# Fitting a minibinder to a Xanthomonas oryzae aldolase

An aspartate sits on a helix of the putative 4-hydroxy-4-methyl-2-oxoglutarate aldolase from Xanthomonas oryzae, placing a negative charge beside a greasy patch of methionine, leucine and alanine. This is the surface facing our 68-residue minibinder.

Target sequence: MTWTTPDLCDRYPEVTIAEPPFRHFGGRTVFCGPMVTVRCFEDNSRMRELAATPGDARVLVVDGQGSLKHALLGDQIAANAVANGWAGVLIHGGVRDVEMLASLPLGVLALAACPRRTERRDLGDVDVPVSFAGVPFVPGHWLYADANGVLVSPQPLSLDGASGSI

Starting binder: FLEEFRREGSLSARTILEIFRSPDPEGAREMLRLYREAGFPGAKRLFEAFLPQASPENARLIREYIAQ

A model of the two together, with the target as the first chain:
Amino acid sequence: MTWTTPDLCDRYPEVTIAEPPFRHFGGRTVFCGPMVTVRCFEDNSRMRELAATPGDARVLVVDGQGSLKHALLGDQIAANAVANGWAGVLIHGGVRDVEMLASLPLGVLALAACPRRTERRDLGDVDVPVSFAGVPFVPGHWLYADANGVLVSPQPLSLDGASGSI
Amino acid sequence: FLEEFRREGSLSARTILEIFRSPDPEGAREMLRLYREAGFPGAKRLFEAFLPQASPENARLIREYIAQ
């Protein structure tokens, strides 16, 4: 059974929809899971630590406050996320190594590519609600992403029959 | 790549790909041994991702690694 975000919106007309302009950079363009959240500014210390822990098919949501001056994620963190079973990442900010990201079985949504890495000053907050793209992203809530967009829900959505014809 | 692993605790995707694309399998054998000795439990999932891009000999080594 496969699902799409348009079908989920039809079945759940009150579901929250994140605003564009996130772009897919990863090799998985369809992914979902419970969220783990990070708030940071031009420092990927918390994201790096989390990517190196068991992902359990969760989605890592990182509010980098929209900065495009320094990439929060590159191919080393992404490789760790794959190894640890993360379903994907959604980054309010920039990424790099996009050729490598495209070859990895990981969802990667971000604003843009940026070639410069962040510094690591051991900063950032984990498991706090973050707000961007017109949406509050709350730890433990569910995210659903495909080529059409991003949905969030306080509870998991039923995926049975979600691939129904429109 | 040993110094990168010692420093970072893992290898970047670019480093892994460069090793698996090589027609000489010795780098891949060493990397696979390093990850096994380190007890890196997600290594099978990670290395499987590189099968489409690996050289034929290295793809065989990856499949052997996954099968155990």
């Amino acid at each position: 059974m496969t699902w799409t975000t348009p079908d989920l919106c039809d079945r759940y007309p009150e579901v929250t929809i994140a605003e564009p302009p996130f772009r897919h950079f990863g090799g998985r363009t369809v992914f979902c899971g419970p969220m783990v959240t990070v708030r940071c500014f031009e420092d990927n210390s918390r994201m790096r630590e989390l990517a190196a822990t068991p992902g359990d098919a969760r989605v890592l949501v990182v509010d980098g406050q929209g900065s495009l001056k320094h990439a929060l994620l590159g191919d080393q963190i992404a490789a760790n996320a794959v190894a640890n079973g993360w379903a994907g990442v959604l980054i309010h900010g920039g990424v790099r190594d996009v050729e490598m990201l495209a070859s990895l079985p990981l969802g990667v949504l971000a604003l843009a590519a940026c070639p410069r890495r962040t510094e690591r000053r051991d900063l950032g907050d984990v498991d706090v609600p973050v707000s961007f793209a017109g949406v509050p992203f709350v730890p433990g809530h569910w995210l659903y992403a495909d080529a059409n967009g991003v949905l969030v829900s306080p509870q998991p959505l039923s995926l049975d029959g979600a691939s129904g014809s429109i | 790549f040993l110094e990168e692993f010692r420093r970072e605790g893992s290898l970047s995707a670019r480093t892994i790909l460069e090793i698996f694309r090589s027609p000489d399998p010795e780098g891949a054998r060493e990397m696979l041994r390093l990850y096994r000795e380190a007890g890196f439990p997600g290594a099978k999932r990670l290395f499987e991702a590189f099968l489409p891009q690996a050289s034929p000999e290295n793809a065989r080594l990856i499949r052997e690694y996954i099968a155990q």

All structures and binding changes here are computed, not measured, and reflect how a structure prediction model rates each variant's interface.

That aspartate is target D75. At the start, the binder's helix 2 meets it through A13 and R14, while binder E8 and S10 touch target Q76. On binder helix 4, L46 rests against target A79 and A83, and A49 against target P105. In each round, a script mutates the best binder so far, called the template.

## Round 1

Q: What do R14H, G42Y and F50M do together?

A: The predicted effect is positive, and this becomes the template. In a binder loop, G42 only grazes target A83, whereas Y42 forms a backbone-to-backbone hydrogen bond with it and lies across target A83, N84 and G85. Binder H14 keeps the backbone bond to target D75 but loses target M100, and M50 on helix 4 finds no steady partner. The loop's new grip plausibly explains the gain, though no mutation is isolated.

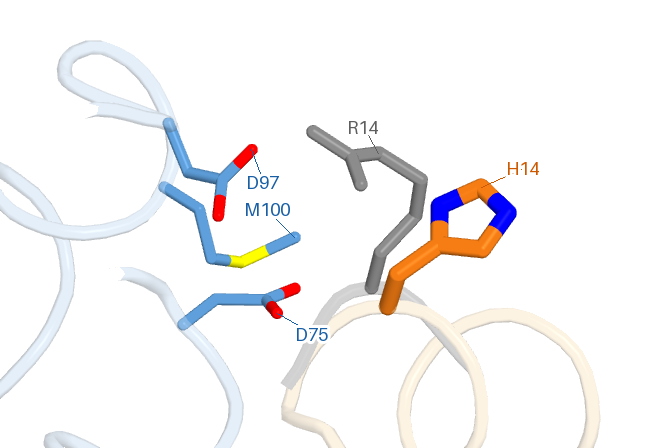
R14H near target D75, D97 and M100, with the old side chain gray, the new one orange and target residues blue. Throughout, dashed lines are the polar contacts of just the one model drawn; the text follows the consensus of the predictions, so the two can differ.

## Round 2

Q: How does the binder respond to A13G, Y42W and A49G?

A: It scores far below the template, and the model cannot place it with confidence. In the template, binder A13 nestles against target D75, M100 and L104, and A49 against target P105. Glycine removes those methyl groups and tends to loosen helices, though the bulkier W42 may contribute too.

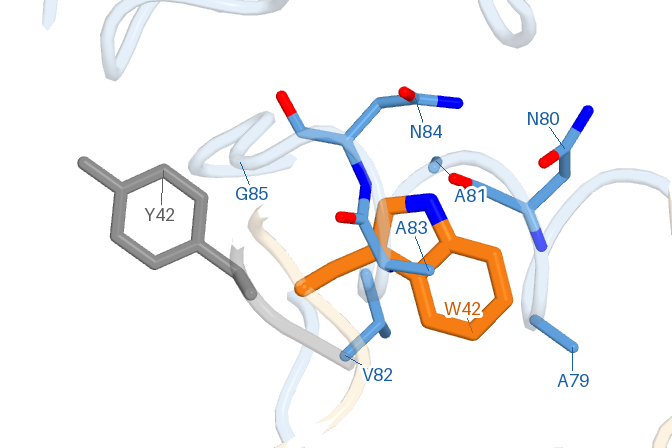
Y42W, laid onto the template's pose, beside target A79 through G85.

## Round 3

Q: What comes of H14R, R21A and M50F?

A: The modelled interaction gets stronger, so all three carry forward. Restored binder R14 forms a salt bridge with target D97 and leans on target M100, while restored F50 meets target L104. Binder A13 also gains backbone hydrogen bonding to target D75, a natural pairing of a helix's first turn with an acidic residue. Binder position 21, on helix 2, has no steady contact before or after, so its role is unclear.

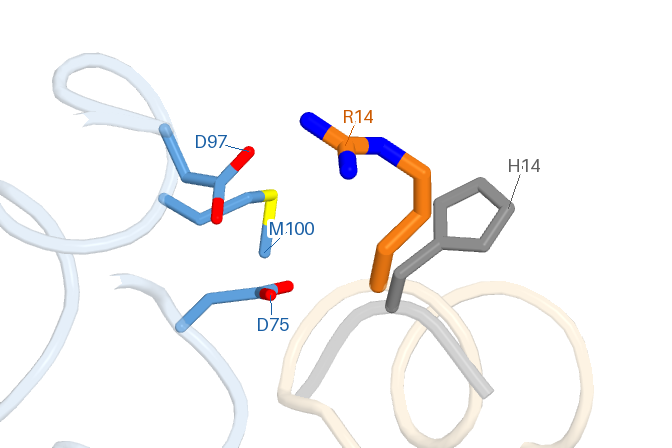
H14R with target D75, D97 and M100.

## Round 4

Q: Where do E8K, R14S and Y42W lead?

A: The variant is far less likely to bind, by the model, and has no reliable placement. On helix 1, the template's E8 forms salt bridges with target R48 and R120, which lysine would probably repel. Serine cannot replace binder R14's salt bridge to target D97, and the effect of W42 is again mixed in with the others.

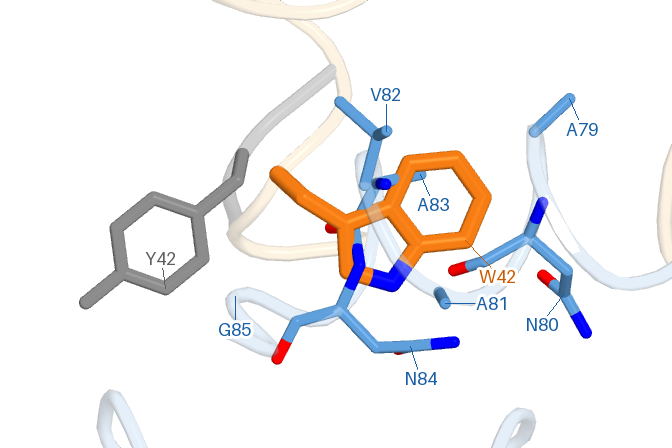
Y42W, overlaid on the template's pose, near target A83, N84 and G85.

## Round 5

Q: What happens with E8D, A13P and L46F?

A: The predicted effect is strongly negative, leaving the binder's position uncertain. Proline lacks the backbone NH that binder A13 can offer target D75. Aspartate shortens the reach of binder position 8, and phenylalanine may crowd the spot where L46 meets target A79 and V82. Any of these could be responsible.

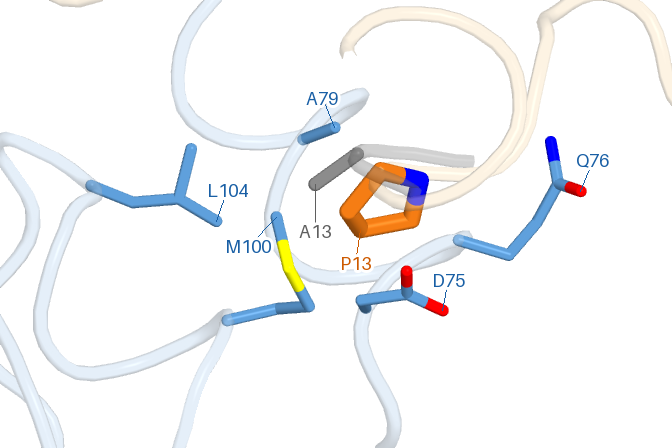
A13P, laid onto the template's pose, among target D75, Q76, A79, M100 and L104.

## Round 6

Q: How do E8D, A13L and R45E fare?

A: The modelled interaction gets much weaker. Binder D8 keeps the salt bridge to target R48 but loses target R120. On helix 4, E45 only brushes target V82 and P105, where R45 had rested. Binder L13 reaches target A79 but gives up the backbone-to-backbone bond with target D75, and binder S10 stops hydrogen bonding to target Q76. Leucine may be wedging this stretch out of position.

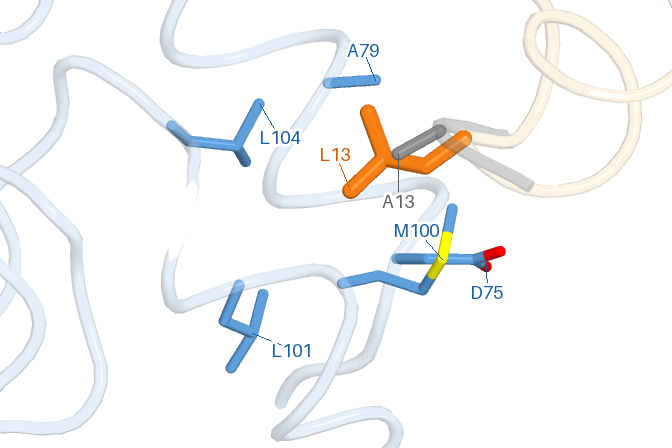
A13L among target D75, A79, M100, L101 and L104.

## Round 7

Q: What does Q53R do alone?

A: It scores about level with the template and is not kept. On binder helix 4, Q53 has no lasting contact, while the longer arginine hydrogen bonds to target S103. Such a peripheral bond may be worth little more than the bonds to water it replaces.

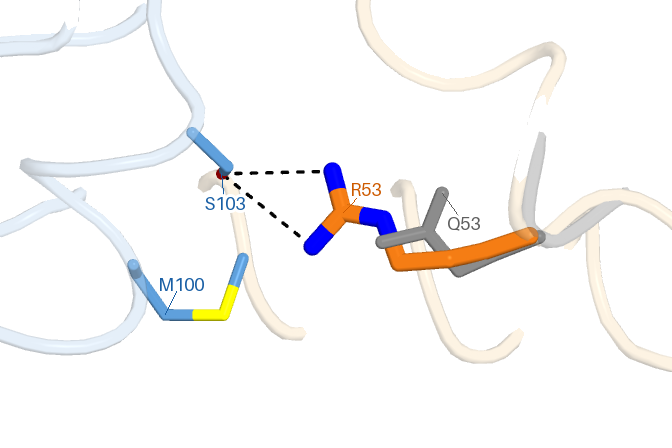
Q53R near target M100 and S103.

## Round 8

Q: What is the effect of L11I, A13L and Y42F?

A: They are predicted to diminish binding sharply, and no trustworthy arrangement emerges. The template's loop residue L11 only skims target Q76 and A79, and F42 retains the ring that faces target A83. Crowding by L13 near target D75 is a reasonable suspect, as in round 6, but remains unproven.

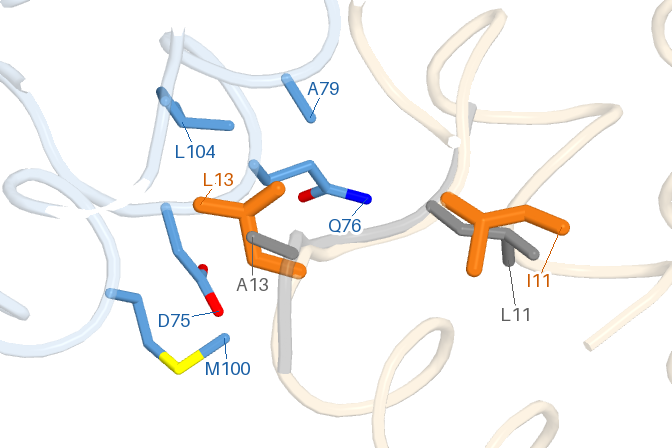
A13L and L11I with target D75, Q76, A79, M100 and L104.

## Round 9

Q: What follows from E8D, S10R and Y42A?

A: The variant scores below the template. Binder D8 hydrogen bonds to target Q76 but forms no salt bridge. In the adjoining loop, R10 loses serine's hydrogen bonding to that glutamine and brings positive charge close to target R48. Binder A42 keeps its backbone bond to target A83 while releasing target N84 and G85. Poorer charge matching is one plausible cause.

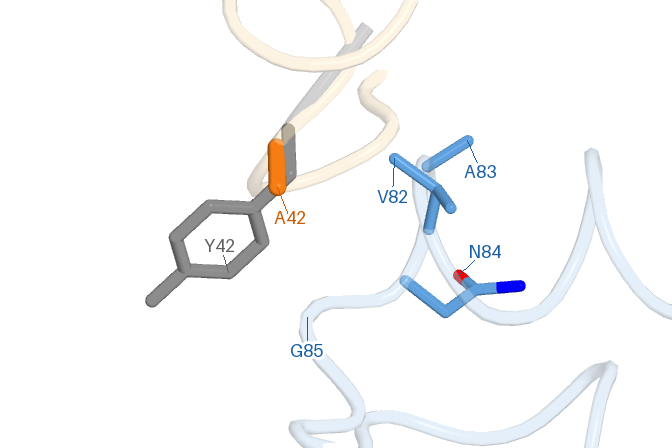
Y42A beside target V82, A83, N84 and G85.

## Round 10

Q: How does the model judge E4Q, S10L and R45M?

A: The predicted effect is heavily negative, with no dependable docking. Binder E4, on helix 1, hardly reaches target Q76, but S10 hydrogen bonds to it, and leucine lacks serine's hydroxyl. M45 removes a positive charge near target R28, yet any relief from repulsion fails to rescue the combination.

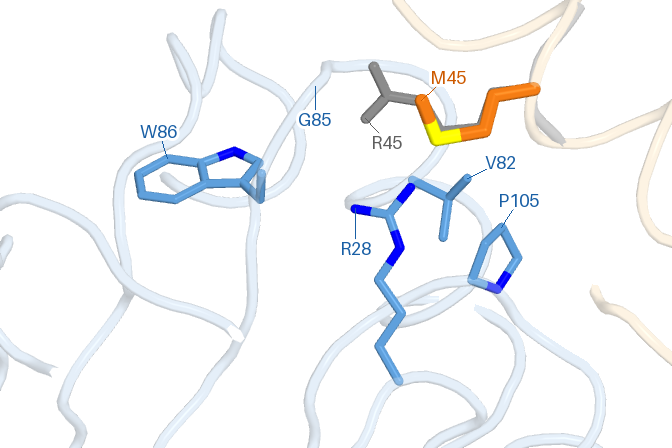
R45M, laid onto the template's pose, near target R28, V82, G85, W86 and P105.

## Round 11

Q: What does A49S change?

A: The modelled interaction holds about steady, and alanine stays. Either side chain rests on target P105 from binder helix 4. This spot appears to accept a small residue with or without a hydroxyl.

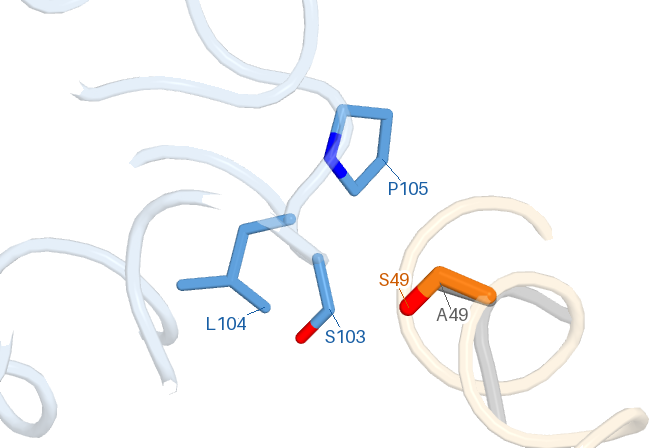
A49S next to target S103, L104 and P105.

## Round 12

Q: What about E8V, L17Y and F40D?

A: By the model, this variant is much less likely to bind, and its placement is unresolved. Valine removes the charge that pairs with target R48 and R120, and tyrosine adds bulk where binder L17, on helix 2, touches target M100. Aspartate replaces the binder loop ring that covers target A83 and N84. Each could plausibly do harm.

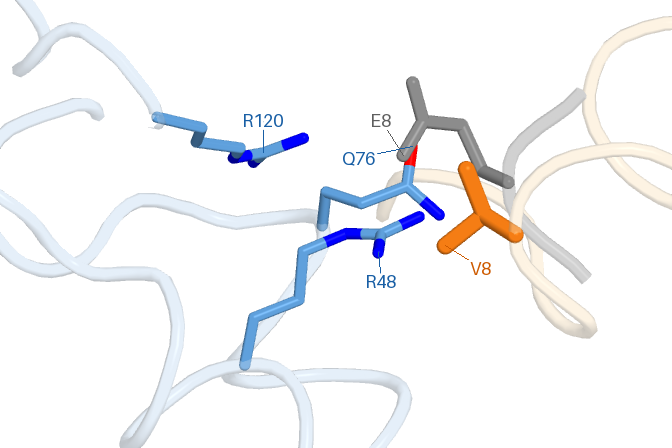
E8V, overlaid on the template's pose, with target R48, Q76 and R120.

## Round 13

Q: How do the neighboring mutations S12R, A13R and R14K play out?

A: They score far below the template, without a credible pose. All three template residues contact target D75, around the start of binder helix 2. Positive charge might seem suited to an aspartate, but the template grips it largely through backbone, and long side chains at binder positions 12 and 13 probably obstruct that approach.

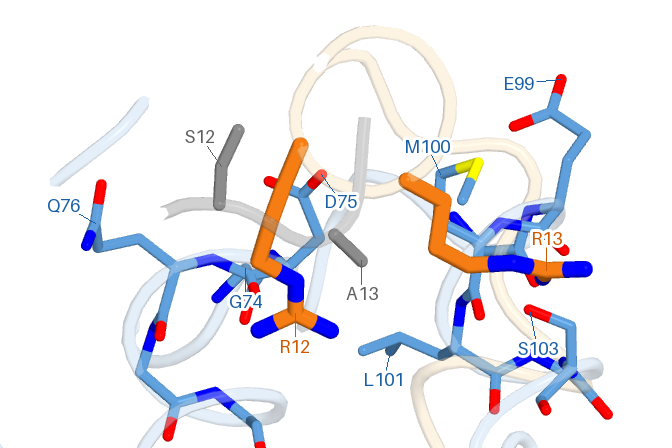
S12R and A13R, laid onto the template's pose, near target D75, Q76, E99 and M100.

## Round 14

Q: What results from R7Y, S10N and P41W?

A: The modelled interaction weakens greatly, and the binder has no clear seat. The template's R7, on helix 1, makes only glancing contact with target R48, as loop residue P41 does with target A83 and N84. Large rings may not fit there, or asparagine may disturb the bonding between binder S10 and target Q76.

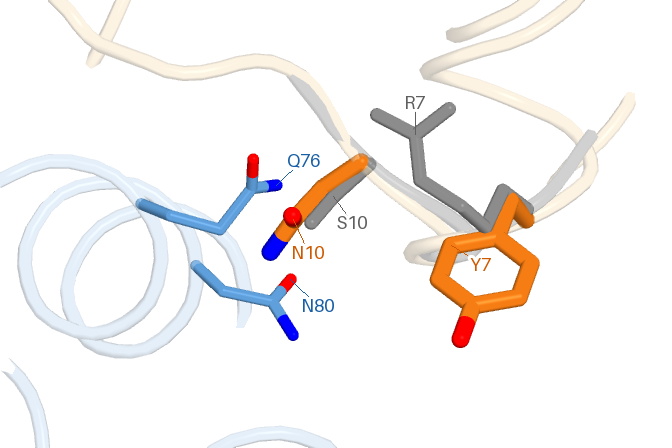
S10N and R7Y, overlaid on the template's pose, with target Q76 and N80.

## Round 15

Q: Where do S12Y, P41Y and A43N leave the design?

A: It scores far below the template, and the model is unsure where it sits. Binder S12 tucks against target D75 and Q76, while P41 and helix 4 residue A43 just skirt target A83. Every replacement is larger, so crowding in either region is plausible.

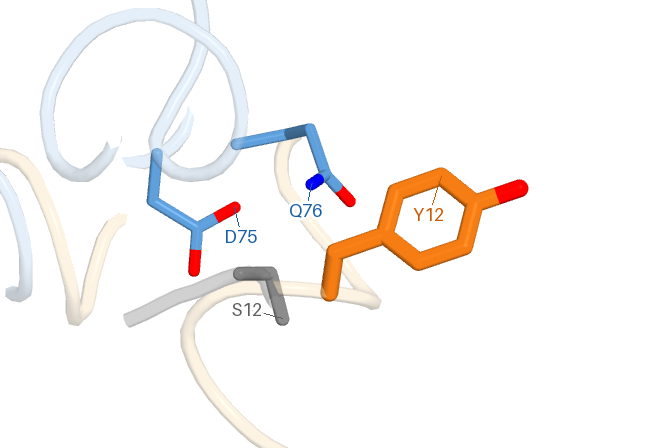
S12Y, laid onto the template's pose, beside target D75 and Q76.

## Round 16

Q: What does R14Y do by itself?

A: The predicted effect is roughly neutral, so arginine remains. Binder Y14 loses the salt bridge to target D97 but keeps the backbone bond to target D75, and lies against both aspartates and target M100. The salt bridge therefore seems dispensable, at least when a ring supplies packing instead.

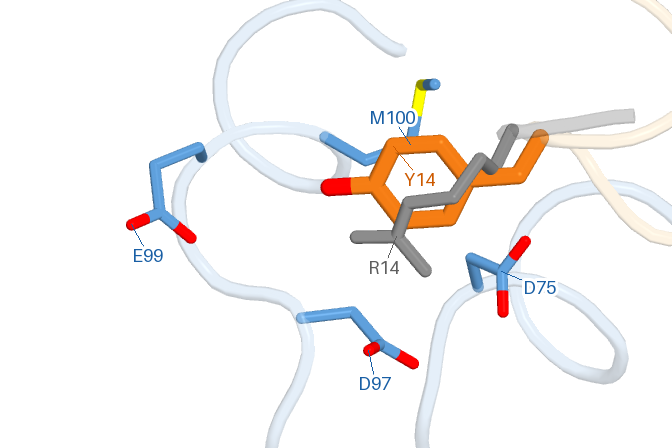
R14Y with target D75, D97, E99 and M100.

## Round 17

Q: What does Y42A do on its own?

A: It is predicted to boost binding and is carried forward. Binder A42 gives up tyrosine's contact with target N84 and G85 but keeps the backbone bond and packing with target A83, which binder L46 now touches too. The smaller residue may let helix 4 settle more snugly. This also suggests that round 9's loss comes from E8D, S10R or both.

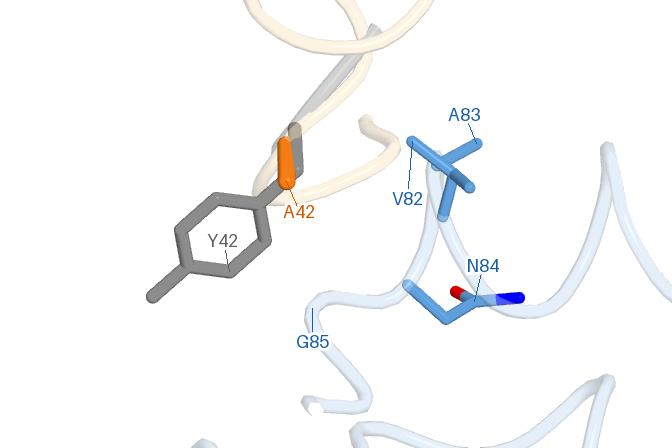
Y42A against target V82, A83, N84 and G85.

## Round 18

Q: How does A13E compare with the template?

A: It is predicted to diminish binding severely, and the model finds no convincing pose. Binder A13 hydrogen bonds through its backbone to target D75 and fits against target M100 and L104. Glutamate would push a larger, negative side chain beside both that aspartate and the hydrophobic patch. Here the loss belongs to one mutation, though size and charge cannot be separated.

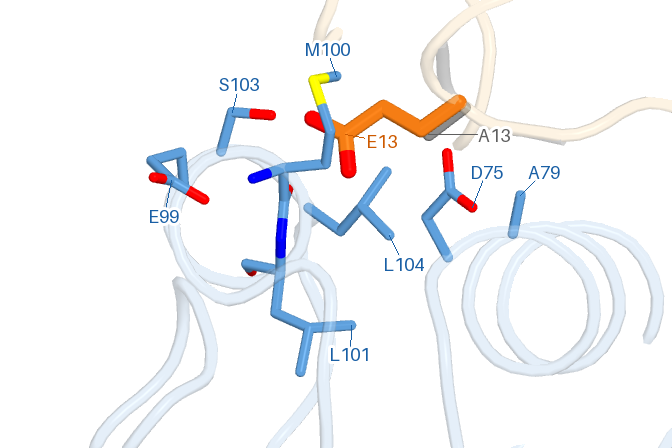
A13E, laid onto the template's pose, among target D75, A79, E99, M100 and L104.

## What this target wants

The best design comes from round 17 and scores far above the start, with a confidently predicted interface. Its only net mutations are R21A and G42A, and the contacts offer no explanation for any effect of R21A.

Final binder: FLEEFRREGSLSARTILEIFASPDPEGAREMLRLYREAGFPAAKRLFEAFLPQASPENARLIREYIAQ

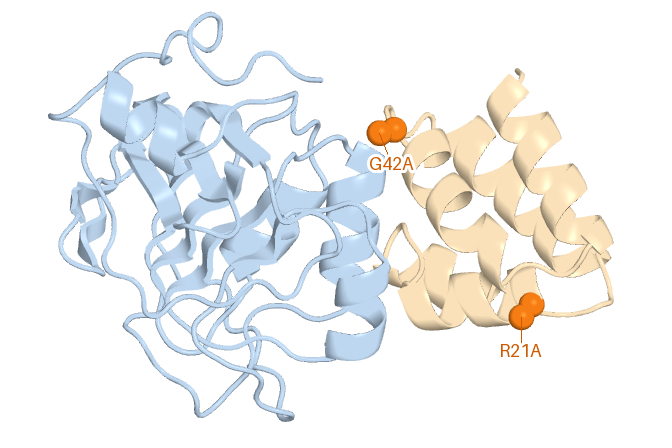
The final complex, with the target pale blue, the binder pale orange and side chains that differ from the start as orange spheres.

The predictions favor a close fit anchored by the binder's backbone. Binder positions 13 and 14 hydrogen bond to target D75, with alanine preferred at 13, against target M100 and L104. Every variant replacing that alanine scores far lower, although only glutamate is tested alone. Position 14 accepts arginine or tyrosine. At the other anchor, binder position 42 bonds to the backbone of target A83, and alanine outscores tyrosine.

Around these anchors, the favored binder keeps a glutamate at 8 facing target R48, and serines at 10 and 12 beside target Q76. Hydrophobic binder residues L17, F40, L46 and F50 cover target M100, A83, A79 and L104, and alanine or serine at 49 meets target P105. Most of these preferences are tentative because they come from combined mutations.

The predictions argue against bulk at binder positions 10, 12 and 13, against shortening or removing the acid at 8, and against positive charge near target R48. They favor small side chains wherever the two backbones meet.